# Reviewing a nanobody against PTS lactose/cellobiose transporter subunit IIA

The target is PTS lactose/cellobiose transporter subunit IIA from an unclassified Faecalibacterium.

Target sequence: MTEEMESILCELISAAGAARSSYIGAIQAAKTGQGDPAALMAEGDKYFEQAHDFHHDLLTKEGEGESQPVTLFAVHVEDQMMCAETFRILAQEFIDLYQSRDKK

Starting nanobody, numbered sequentially along the chain: QVQLVETGGGLVQAGGSLRLSCATSGFIEDTLMSGWYRQAPGKERELVASISFSGITNYADSVKGRFTISRDNAKNTISLEMNSLKPDDTAVYYCNITDWWGNGLDNWGQGTQVTVSS

Structure prediction before any mutation:
């Protein structure tokens, strides 16, 4: 794994983790009624876009024939990107659920 | 949450040097990445320098060649050596660590003030 690849992967997982943390925070704000779920979703989206940009850099390099051996670290980073995407979707569903309960 | 304590800030004249140190309650050798960030009044916090689990370093363009990040796993510390300081380097400096799941950017210490006079 090249130093450039490791740097991209480190930035990717850091952004993905920050996005996940913001999305979980949005769920908690909707659950407790304390804080701003929409603002936390927007913050998560900011980090998710950064993660997406780093991920796009990796895919572009593969498309140019700069393939690298699959490492456990690279697989772990891809898993964290998927986790962030999953929490993005689920966090919005939980917010909608909690808000529908309040309208009853 | 990991406790982060930054020290070593102060007032220094342009061209001077400072060495910042970060103590953490978590084990640095168990982290994905460690870094130093800074925030000037009215600006967003920005990454200044980072060091990965394998020792790969990255620097913001504005500090390349002047700042050096290092870590000491035995002392459980992260350091930032700042040379050739400029008034534009004036900010509160924060250290941060990121774990292997990417957690960390929601957890900050008090920071240490660096003020560079002309």
């Amino acid at each position: 794994m090249t130093e450039e690849m490791e740097s991209i992967l480190c930035e990717l997982i850091s952004a993905a983790g920050a996005a996940r943390s913001s999305y979980i925070g949005a769920i908690q704000a909707a659950k407790t009624g304390q804080g701003d779920p929409a603002a936390l979703m927007a913050e998560g989206d900011k980090y998710f876009e950064q993660a997406h940009d780093f991920h796009h850099d990796l895919l572009t390099k593969e498309g140019e024939g700069e393939s690298q051996p699959v490492t456990l670290f690279a697989v772990h980073v891809e898993d964290q990107m998927m986790c962030a995407e999953t929490f993005r979707i689920l966090a919005q569903e939980f917010i909608d659920l909690y808000q529908s309960r309040d309208k009853k | 949450q990991v406790q982060l304590v930054e020290t070593g800030g102060g007032l220094v004249q342009a061209g001077g040097s400072l060495r910042l140190s970060c103590a953490t309650s978590g084990f640095i050798e168990d982290t994905l990445m460690s870094g130093w960030y800074r925030q000037a009044p009215g600006k967003e916090r920005e990454l200044v320098a980072s060091i990965s689990f394998s020792g790969i370093t990255n620097y913001a363009d504005s500090v390349k060649g002047r700042f050096t990040i290092s870590r000491d796993n035995a002392k459980n510390t992260i350091s930032l050596e700042m040379n050739s300081l400029k008034p534009d380097d004036t900010a509160v400096y924060y250290c941060n660590i990121t774990d292997w799941w990417g957690n960390g950017l929601d957890n900050w210490g008090q920071g240490t003030q660096v003020t560079v006079s002309s």

All structures and outcomes here come from computation, and none has been measured in an experiment.

## Trial 1: I56T

I56T, in CDR2, is predicted to be harmless, ranking about level with the starting design. The binder's Ile56 rests against the target's Glu3 and Glu6. Threonine keeps the Glu3 contact and hydrogen-bonds to Glu6, while the binder's Asn58 loses its hydrogen bond to target Ser7. The gain and loss may offset each other, and the starting design remains the current lead.

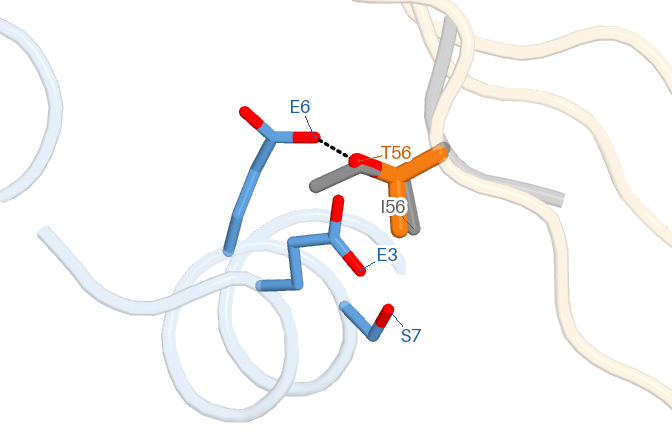
The I56T edit near target Glu3, Glu6 and Ser7, with the old side chain in gray, the new one in orange and target residues in blue. Throughout, dashed lines are the polar contacts of just the one model drawn; some don't hold up in repeat predictions, and the text doesn't count them.

## Trial 2: T98N

T98N, in CDR3, ranks lower and is not kept. The binder's Thr98 sits against the target's Ser14, whereas the asparagine variant cannot be placed on the target with confidence. Threonine's compact, branched shape may suit this spot better than a longer amide, though there are no reliable new contacts to confirm it.

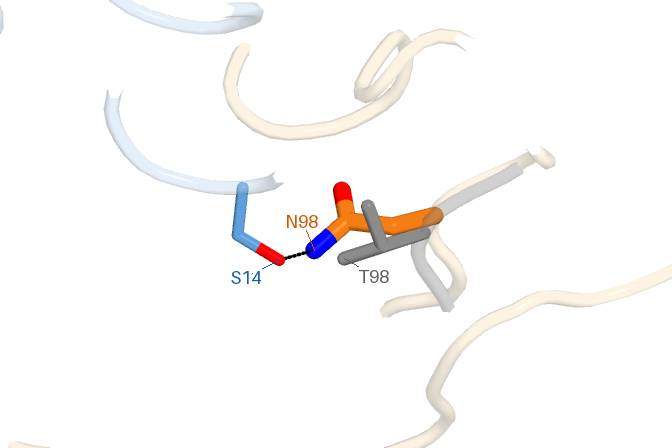
The T98N edit beside target Ser14.

## Trial 3: I56V + W101L

Together, I56V + W101L are predicted to boost binding, and the pair becomes the current lead. In CDR2, Val56 covers the target's Glu3 and Glu6 as isoleucine did. In CDR3, Leu101 keeps the backbone hydrogen bond to target Arg20 but gives up tryptophan's contact with target Gln80. The binder's Phe53 also leaves target Cys10.

These contacts do not explain the gain, and neither edit can be credited alone. The large indole at binder position 101 does appear to be dispensable.

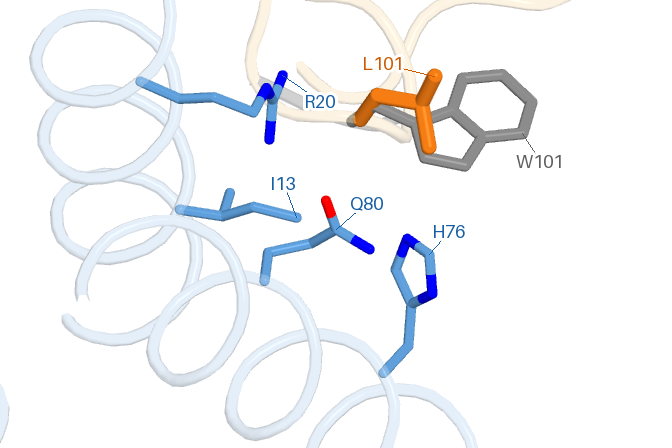
The W101L edit among target Ile13, Arg20, His76 and Gln80.

## Trial 4: D106N

D106N, in CDR3, ranks far higher and is carried forward. In the current lead, the binder's Asp106 only grazes the target's Ser21. Asparagine nestles against target Ala18 and hydrogen-bonds to its backbone, as well as to target Ser22 and Glu43. Elsewhere, binder framework residue Leu47 meets target Glu11, binder Asn58 settles against target Ser7, and binder Thr98 gains a hydrogen bond to target Ser14. Binder Leu105 loses its contact with Ala18.

The likely reason is chemical, since the two side chains are nearly the same size. Aspartate would be repelled by Glu43 and has no side-chain hydrogen to donate, while a neutral amide can donate to both a carboxylate and a backbone carbonyl.

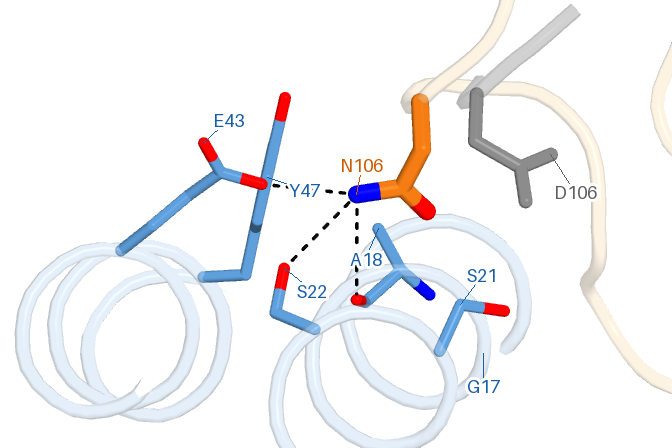
The D106N edit with target Ala18, Ser21, Ser22 and Glu43.

## Trial 5: N58K + N106D

The pair N58K + N106D is predicted to be very harmful and is dropped. In CDR2, Lys58 trades asparagine's contact with target Ser7 for a salt bridge with target Glu11. In CDR3, Asp106 gives up the hydrogen bonds to target Ala18, Ser22 and Glu43, retaining only a faint touch on Ser21. The binder's Leu47, Asn103 and Leu105 also lose interactions with the target's Glu11, Ser21 and Tyr47, respectively.

Because N106D reverses the large gain of trial 4, it is the likelier cause, although this pair does not separate the edits.

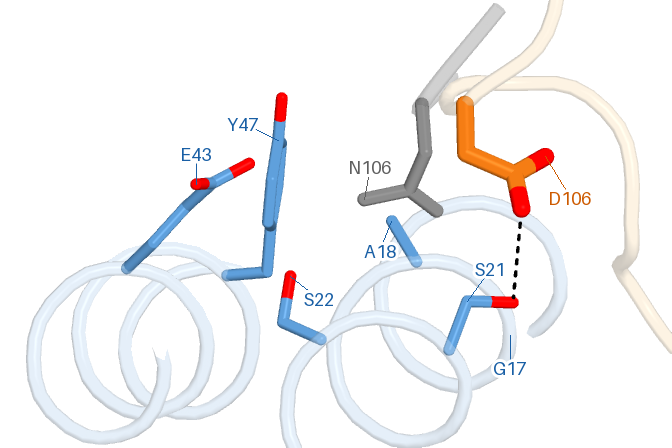
The N106D edit with target Ala18, Ser21, Ser22 and Glu43.

## Trial 6: L32Y + L105Q

L32Y + L105Q ranks far lower, so the current lead stands. In CDR1, Leu32 lies on a nonpolar patch formed by the target's Cys10, Ile13 and Phe73. In CDR3, Leu105 lies against target Ser14 and Tyr47, with a backbone hydrogen bond to the latter. The variant has no dependable binding arrangement. Tyrosine may crowd the first site and glutamine may be too polar for the second, but the blame cannot be divided.

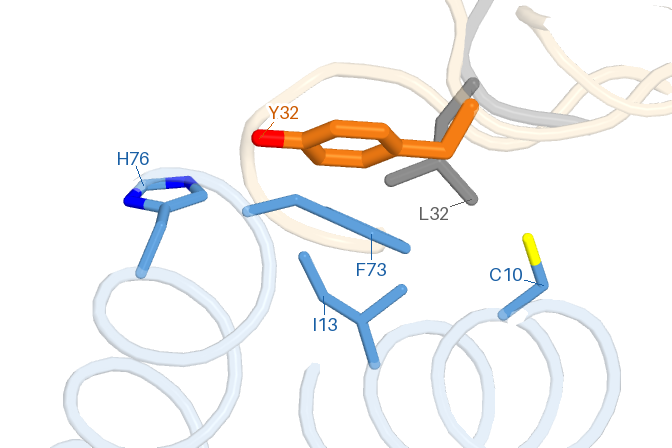
The L32Y edit near target Cys10, Ile13, Phe73 and His76.

## Trial 7: G102P

G102P is predicted to diminish binding sharply and is set aside. The binder's Gly102, in CDR3, skims the target helix at Ile13, Ser14, Gly17 and Ala18. With proline there, the complex cannot be modelled confidently. Proline adds a ring and restricts the backbone, either of which could stop the loop from lying so close to the helix.

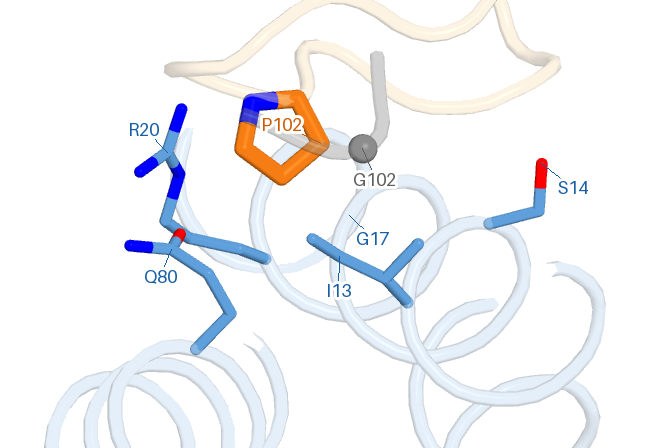
The G102P edit near target Ile13, Ser14, Gly17 and Arg20.

## Trial 8: G102R

G102R also ranks far below the current lead and is not adopted. Glycine's light contact with the target helix again gives way to an uncertain placement of the binder. Arginine leaves the backbone freer than proline does, so lack of room is a plausible shared explanation. Its positive charge may also be unwelcome near the target's Arg20.

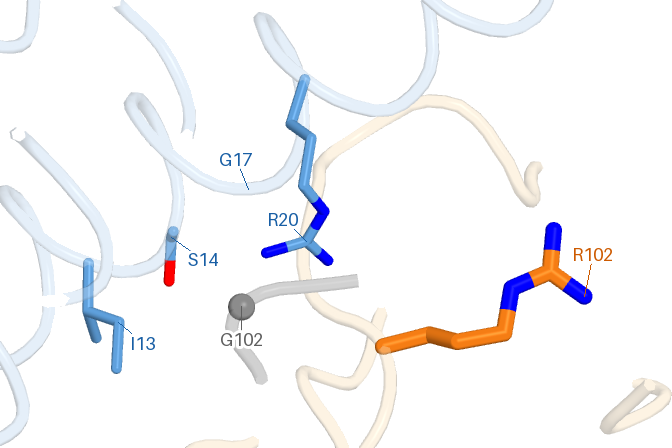
The G102R variant laid onto the earlier design's pose, near target Ile13, Ser14, Gly17 and Arg20.

## Trial 9: V56R + L101W

V56R + L101W is predicted to be harmful, and neither edit is kept. Like valine, Arg56 touches the target's Glu3, and it adds a salt bridge with Glu6 and hydrogen bonds to the backbone of target Met1 and Thr2. Trp101 preserves the backbone bond to target Arg20 and leans on target His76. Binder Phe53 replaces binder Met33 against target Cys10, and binder Asn58 switches from resting on target Ser7 to hydrogen-bonding with it.

The added contacts do not account for the decline. The result agrees with trial 3 in favoring the smaller pair of side chains, without showing which position matters.

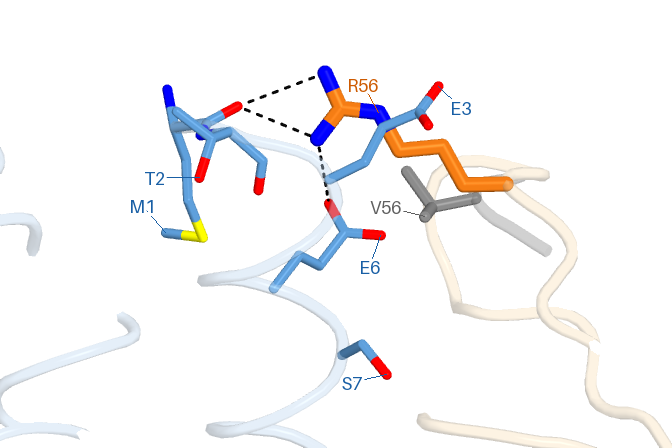
The V56R edit with target Met1, Thr2, Glu3, Glu6 and Ser7.

## Trial 10: G102N

With G102N, the design ranks far lower, and glycine stays. Where Gly102 only brushes the helix, asparagine presses against the target's Ile13 and Gln80, hydrogen-bonds to the Ile13 backbone, and uses its own backbone to bond with target Arg20. Meanwhile, the binder's Leu32, Leu47 and Asn58 lose their contacts with the target's Cys10, Glu11 and Ser7.

Making room for a side chain seems to unseat other parts of the binder. Taken with proline and arginine, this suggests that glycine is valuable for how little space it occupies.

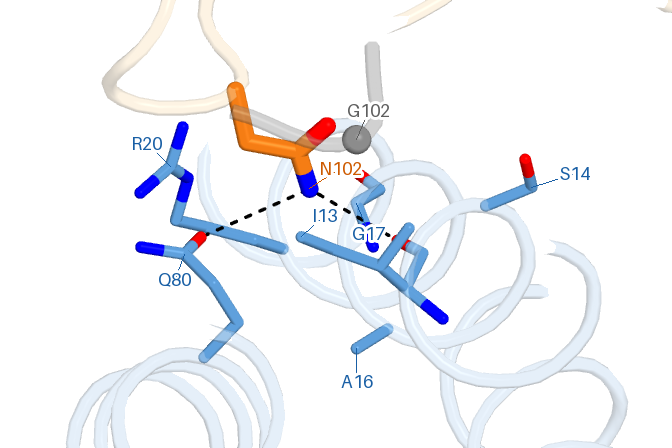
The G102N edit among target Ile13, Gly17, Arg20 and Gln80.

## Trial 11: N106L

N106L is predicted to diminish binding and is rejected. Leucine fits against the target's Ala18, Ser21, Ser22 and Tyr47, but cannot make asparagine's hydrogen bonds to Ala18, Ser22 and Glu43. The binder's Leu105 loses its backbone bond to Tyr47, and its Leu47 and Asn58 come away from target Glu11 and Ser7. Filling this site without a negative charge is apparently not enough, which points to the amide's hydrogen bonds as part of its advantage.

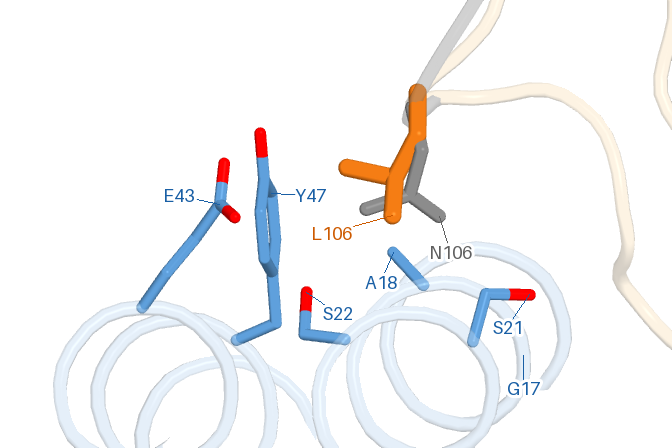
The N106L edit with target Ala18, Ser21, Ser22, Glu43 and Tyr47.

## Trial 12: F53M

F53M, in CDR2, ranks lower and is not carried forward. The binder's Phe53 lies against the target's Glu6 and Phe73, while methionine finds no lasting contact. Binder Leu105 picks up target Ala18, but binder Leu32 loses target Cys10 and binder Trp100 loses Phe73. A flat, rigid ring probably supports this nonpolar cluster better than a flexible chain does.

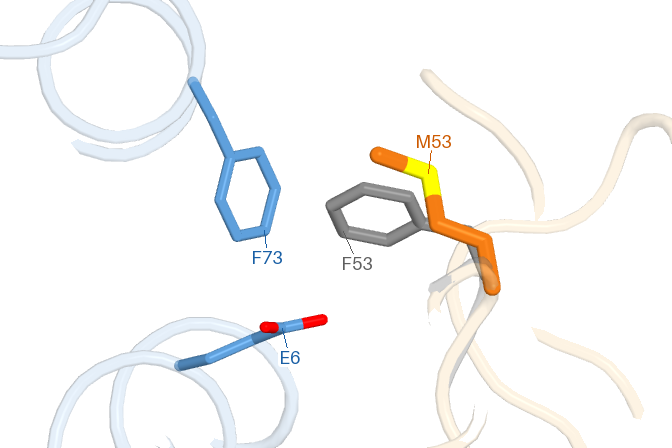
The F53M edit beside target Glu6 and Phe73.

## Trial 13: L32V

L32V, in CDR1, is predicted to be helpful and joins the current lead. Valine keeps leucine's contacts with the target's Ile13 and Phe73 but no longer reaches Cys10. The binder's Ser52 gains close contact with target Glu6. A shorter nonpolar side chain may let neighboring CDR2 settle closer to the target. That would also fit the poor result with tyrosine in trial 6, although a second edit clouds that comparison.

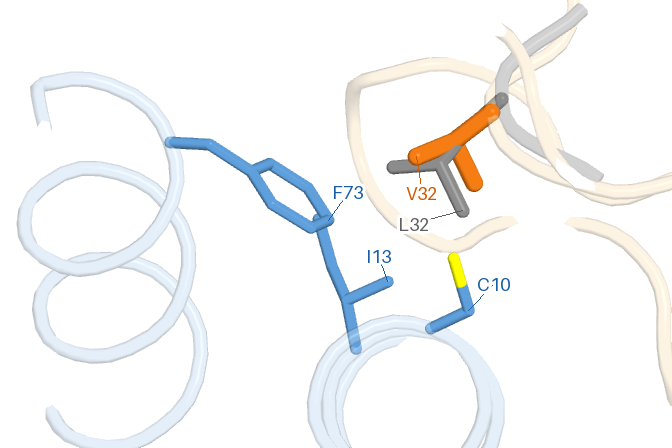
The L32V edit with target Cys10, Ile13 and Phe73.

## Trial 14: F53L

F53L ranks below the current lead, so phenylalanine is retained. Leucine fails to hold the ring's contacts with the target's Glu6 and Phe73, and a new contact between binder Trp100 and target His76 does not make up for it. As with methionine, hydrophobicity alone seems insufficient, and the position appears to need the reach and flat face of the ring.

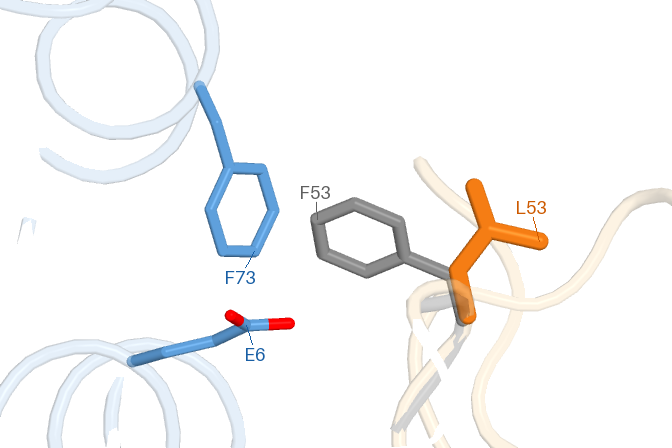
The F53L edit beside target Glu6 and Phe73.

## Trial 15: L105N + N106R

A steep drop in binding is predicted for L105N + N106R, and the pair is discarded. Asn105 makes no stable contact where leucine lay against the target's Ser14 and Tyr47. Arg106 merely brushes target Ser21, losing the hydrogen bonds to Ala18, Ser22 and Glu43. Binder Leu47 also leaves target Glu11, and binder Asn103 loses its bond to Ser21.

Arginine might seem a natural partner for Glu43, yet no salt bridge forms. It may be too long for the site, though either edit could be loosening this stretch of CDR3.

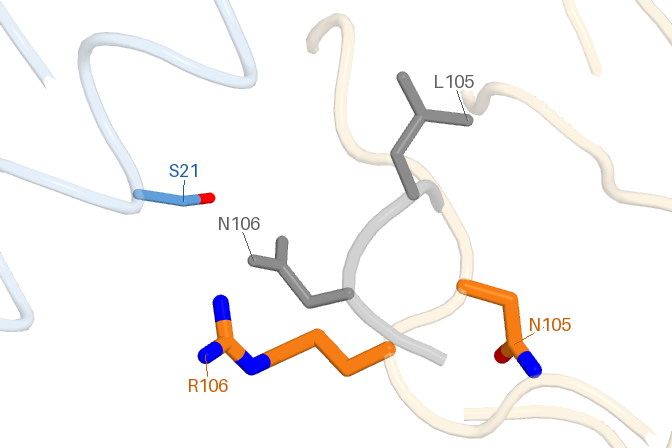
The L105N + N106R edits near target Ser21, with the old binder laid onto the new pose.

## Trial 16: N58T

N58T, in CDR2, is predicted to be harmless but brings no gain, leaving the current lead unchanged. Asparagine rests on the target's Ser7, which threonine hardly reaches. The binder's Ser52 and Val56 also ease away from target Glu6. Since the ranking holds, these particular contacts probably contribute little.

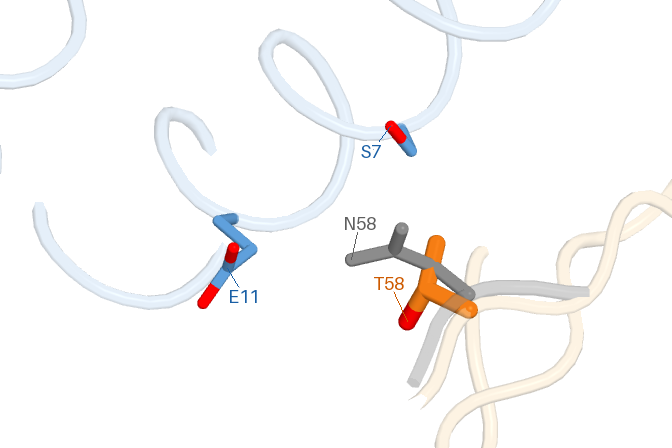
The N58T edit near target Ser7 and Glu11.

## Trial 17: L105N

On its own, L105N ranks lower and is not kept. Asparagine touches the target's Ala18 and hydrogen-bonds to Tyr47, but lacks leucine's snug fit against Ser14 and Tyr47. Nearby hydrogen bonds disappear as well: binder Thr98 to target Ser14, binder Asn103 to target Ser21, and binder Asn106 to the Ala18 backbone.

Leucine's nonpolar bulk may hold CDR3 where its neighbors can make those bonds. The decline is smaller than in trial 15, suggesting that N106R adds harm of its own there.

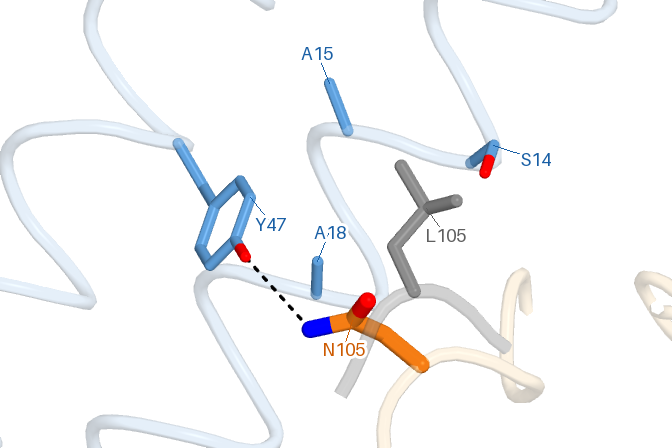
The L105N edit with target Ser14, Ala15, Ala18 and Tyr47.

## Trial 18: N58K

N58K alone ranks about the same as the current lead, which stays in place. Lysine keeps asparagine's contact with the target's Ser7 and adds a salt bridge with Glu11. Such a bridge may gain little once the cost of shedding water and ordering a flexible side chain is paid. Although the lead now carries Val32, this result supports N106D as the source of the loss in trial 5.

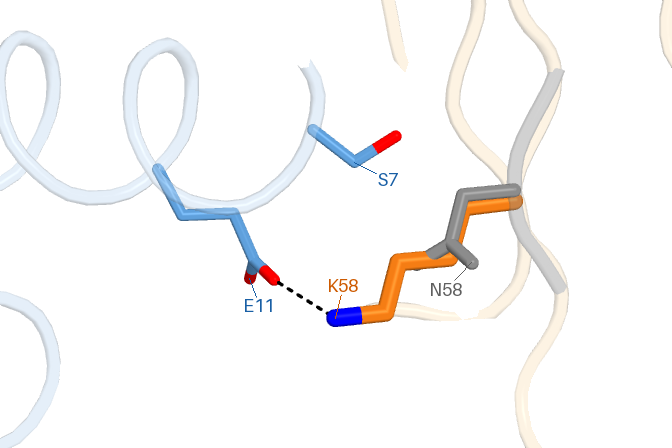
The N58K edit with target Ser7 and Glu11.

## Trial 19: L105D

L105D is predicted to be strongly harmful and is not adopted. Aspartate touches the target's Ala18 and Tyr47 and hydrogen-bonds to Tyr47, but gives up leucine's Ser14 contact and brings a negative charge close to target Glu43. Binder Asn103 loses its bond to target Ser21, and binder Asn106 loses its hold on Ala18. The drop is larger than with the similarly sized asparagine, so charge repulsion probably compounds the loss of nonpolar contact.

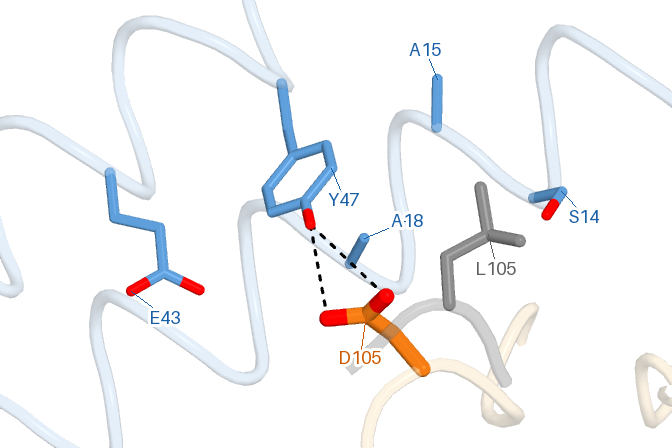
The L105D edit with target Ser14, Ala18, Glu43 and Tyr47.

## What the predictions favor for this target

The best design is the lead from trial 13, carrying L32V + I56V + W101L + D106N. It ranks far higher than the starting nanobody, and its interface is predicted with confidence.

Final sequence: QVQLVETGGGLVQAGGSLRLSCATSGFIEDTVMSGWYRQAPGKERELVASISFSGVTNYADSVKGRFTISRDNAKNTISLEMNSLKPDDTAVYYCNITDWLGNGLNNWGQGTQVTVSS

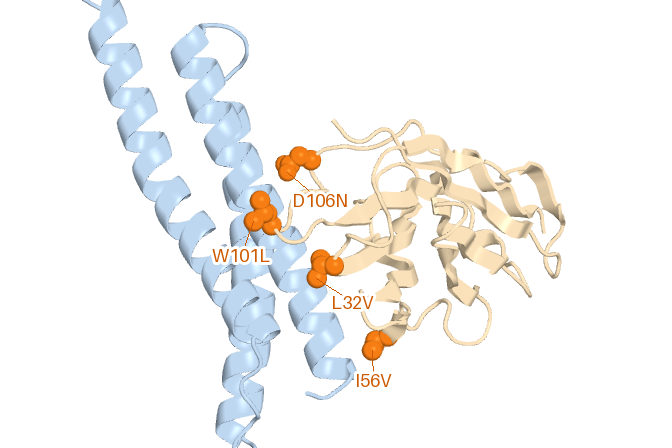
The whole final complex, with the target in pale blue, the binder in pale orange and the side chains that differ from the start as orange spheres.

The predictions favor a CDR3 that lies close against the target's helices. Binder position 106 does best with asparagine, a short, neutral hydrogen-bond donor for the target's Ala18 backbone, Ser22 and Glu43. Position 105 prefers nonpolar leucine against target Ser14 and Tyr47, position 102 needs the compactness of glycine, and position 98 prefers threonine to asparagine at Ser14. The binder's Leu101 and Asn103 supply hydrogen bonds to target Arg20.

Around the target's Ile13 and Phe73, the favored arrangement is a small nonpolar valine at binder position 32 and an aromatic ring at 53, with binder Trp100 also meeting Phe73. Binder positions 56 and 58 are more forgiving, accepting threonine at the former and threonine or lysine at the latter.

The predictions argue against negative charge at binder position 105 or 106 near target Glu43, against adding a side chain at 102, and against trading Phe53 for an aliphatic residue. They also give little reason to pursue salt bridges with the target's Glu6 or Glu11, since no variant that adds one ranks higher.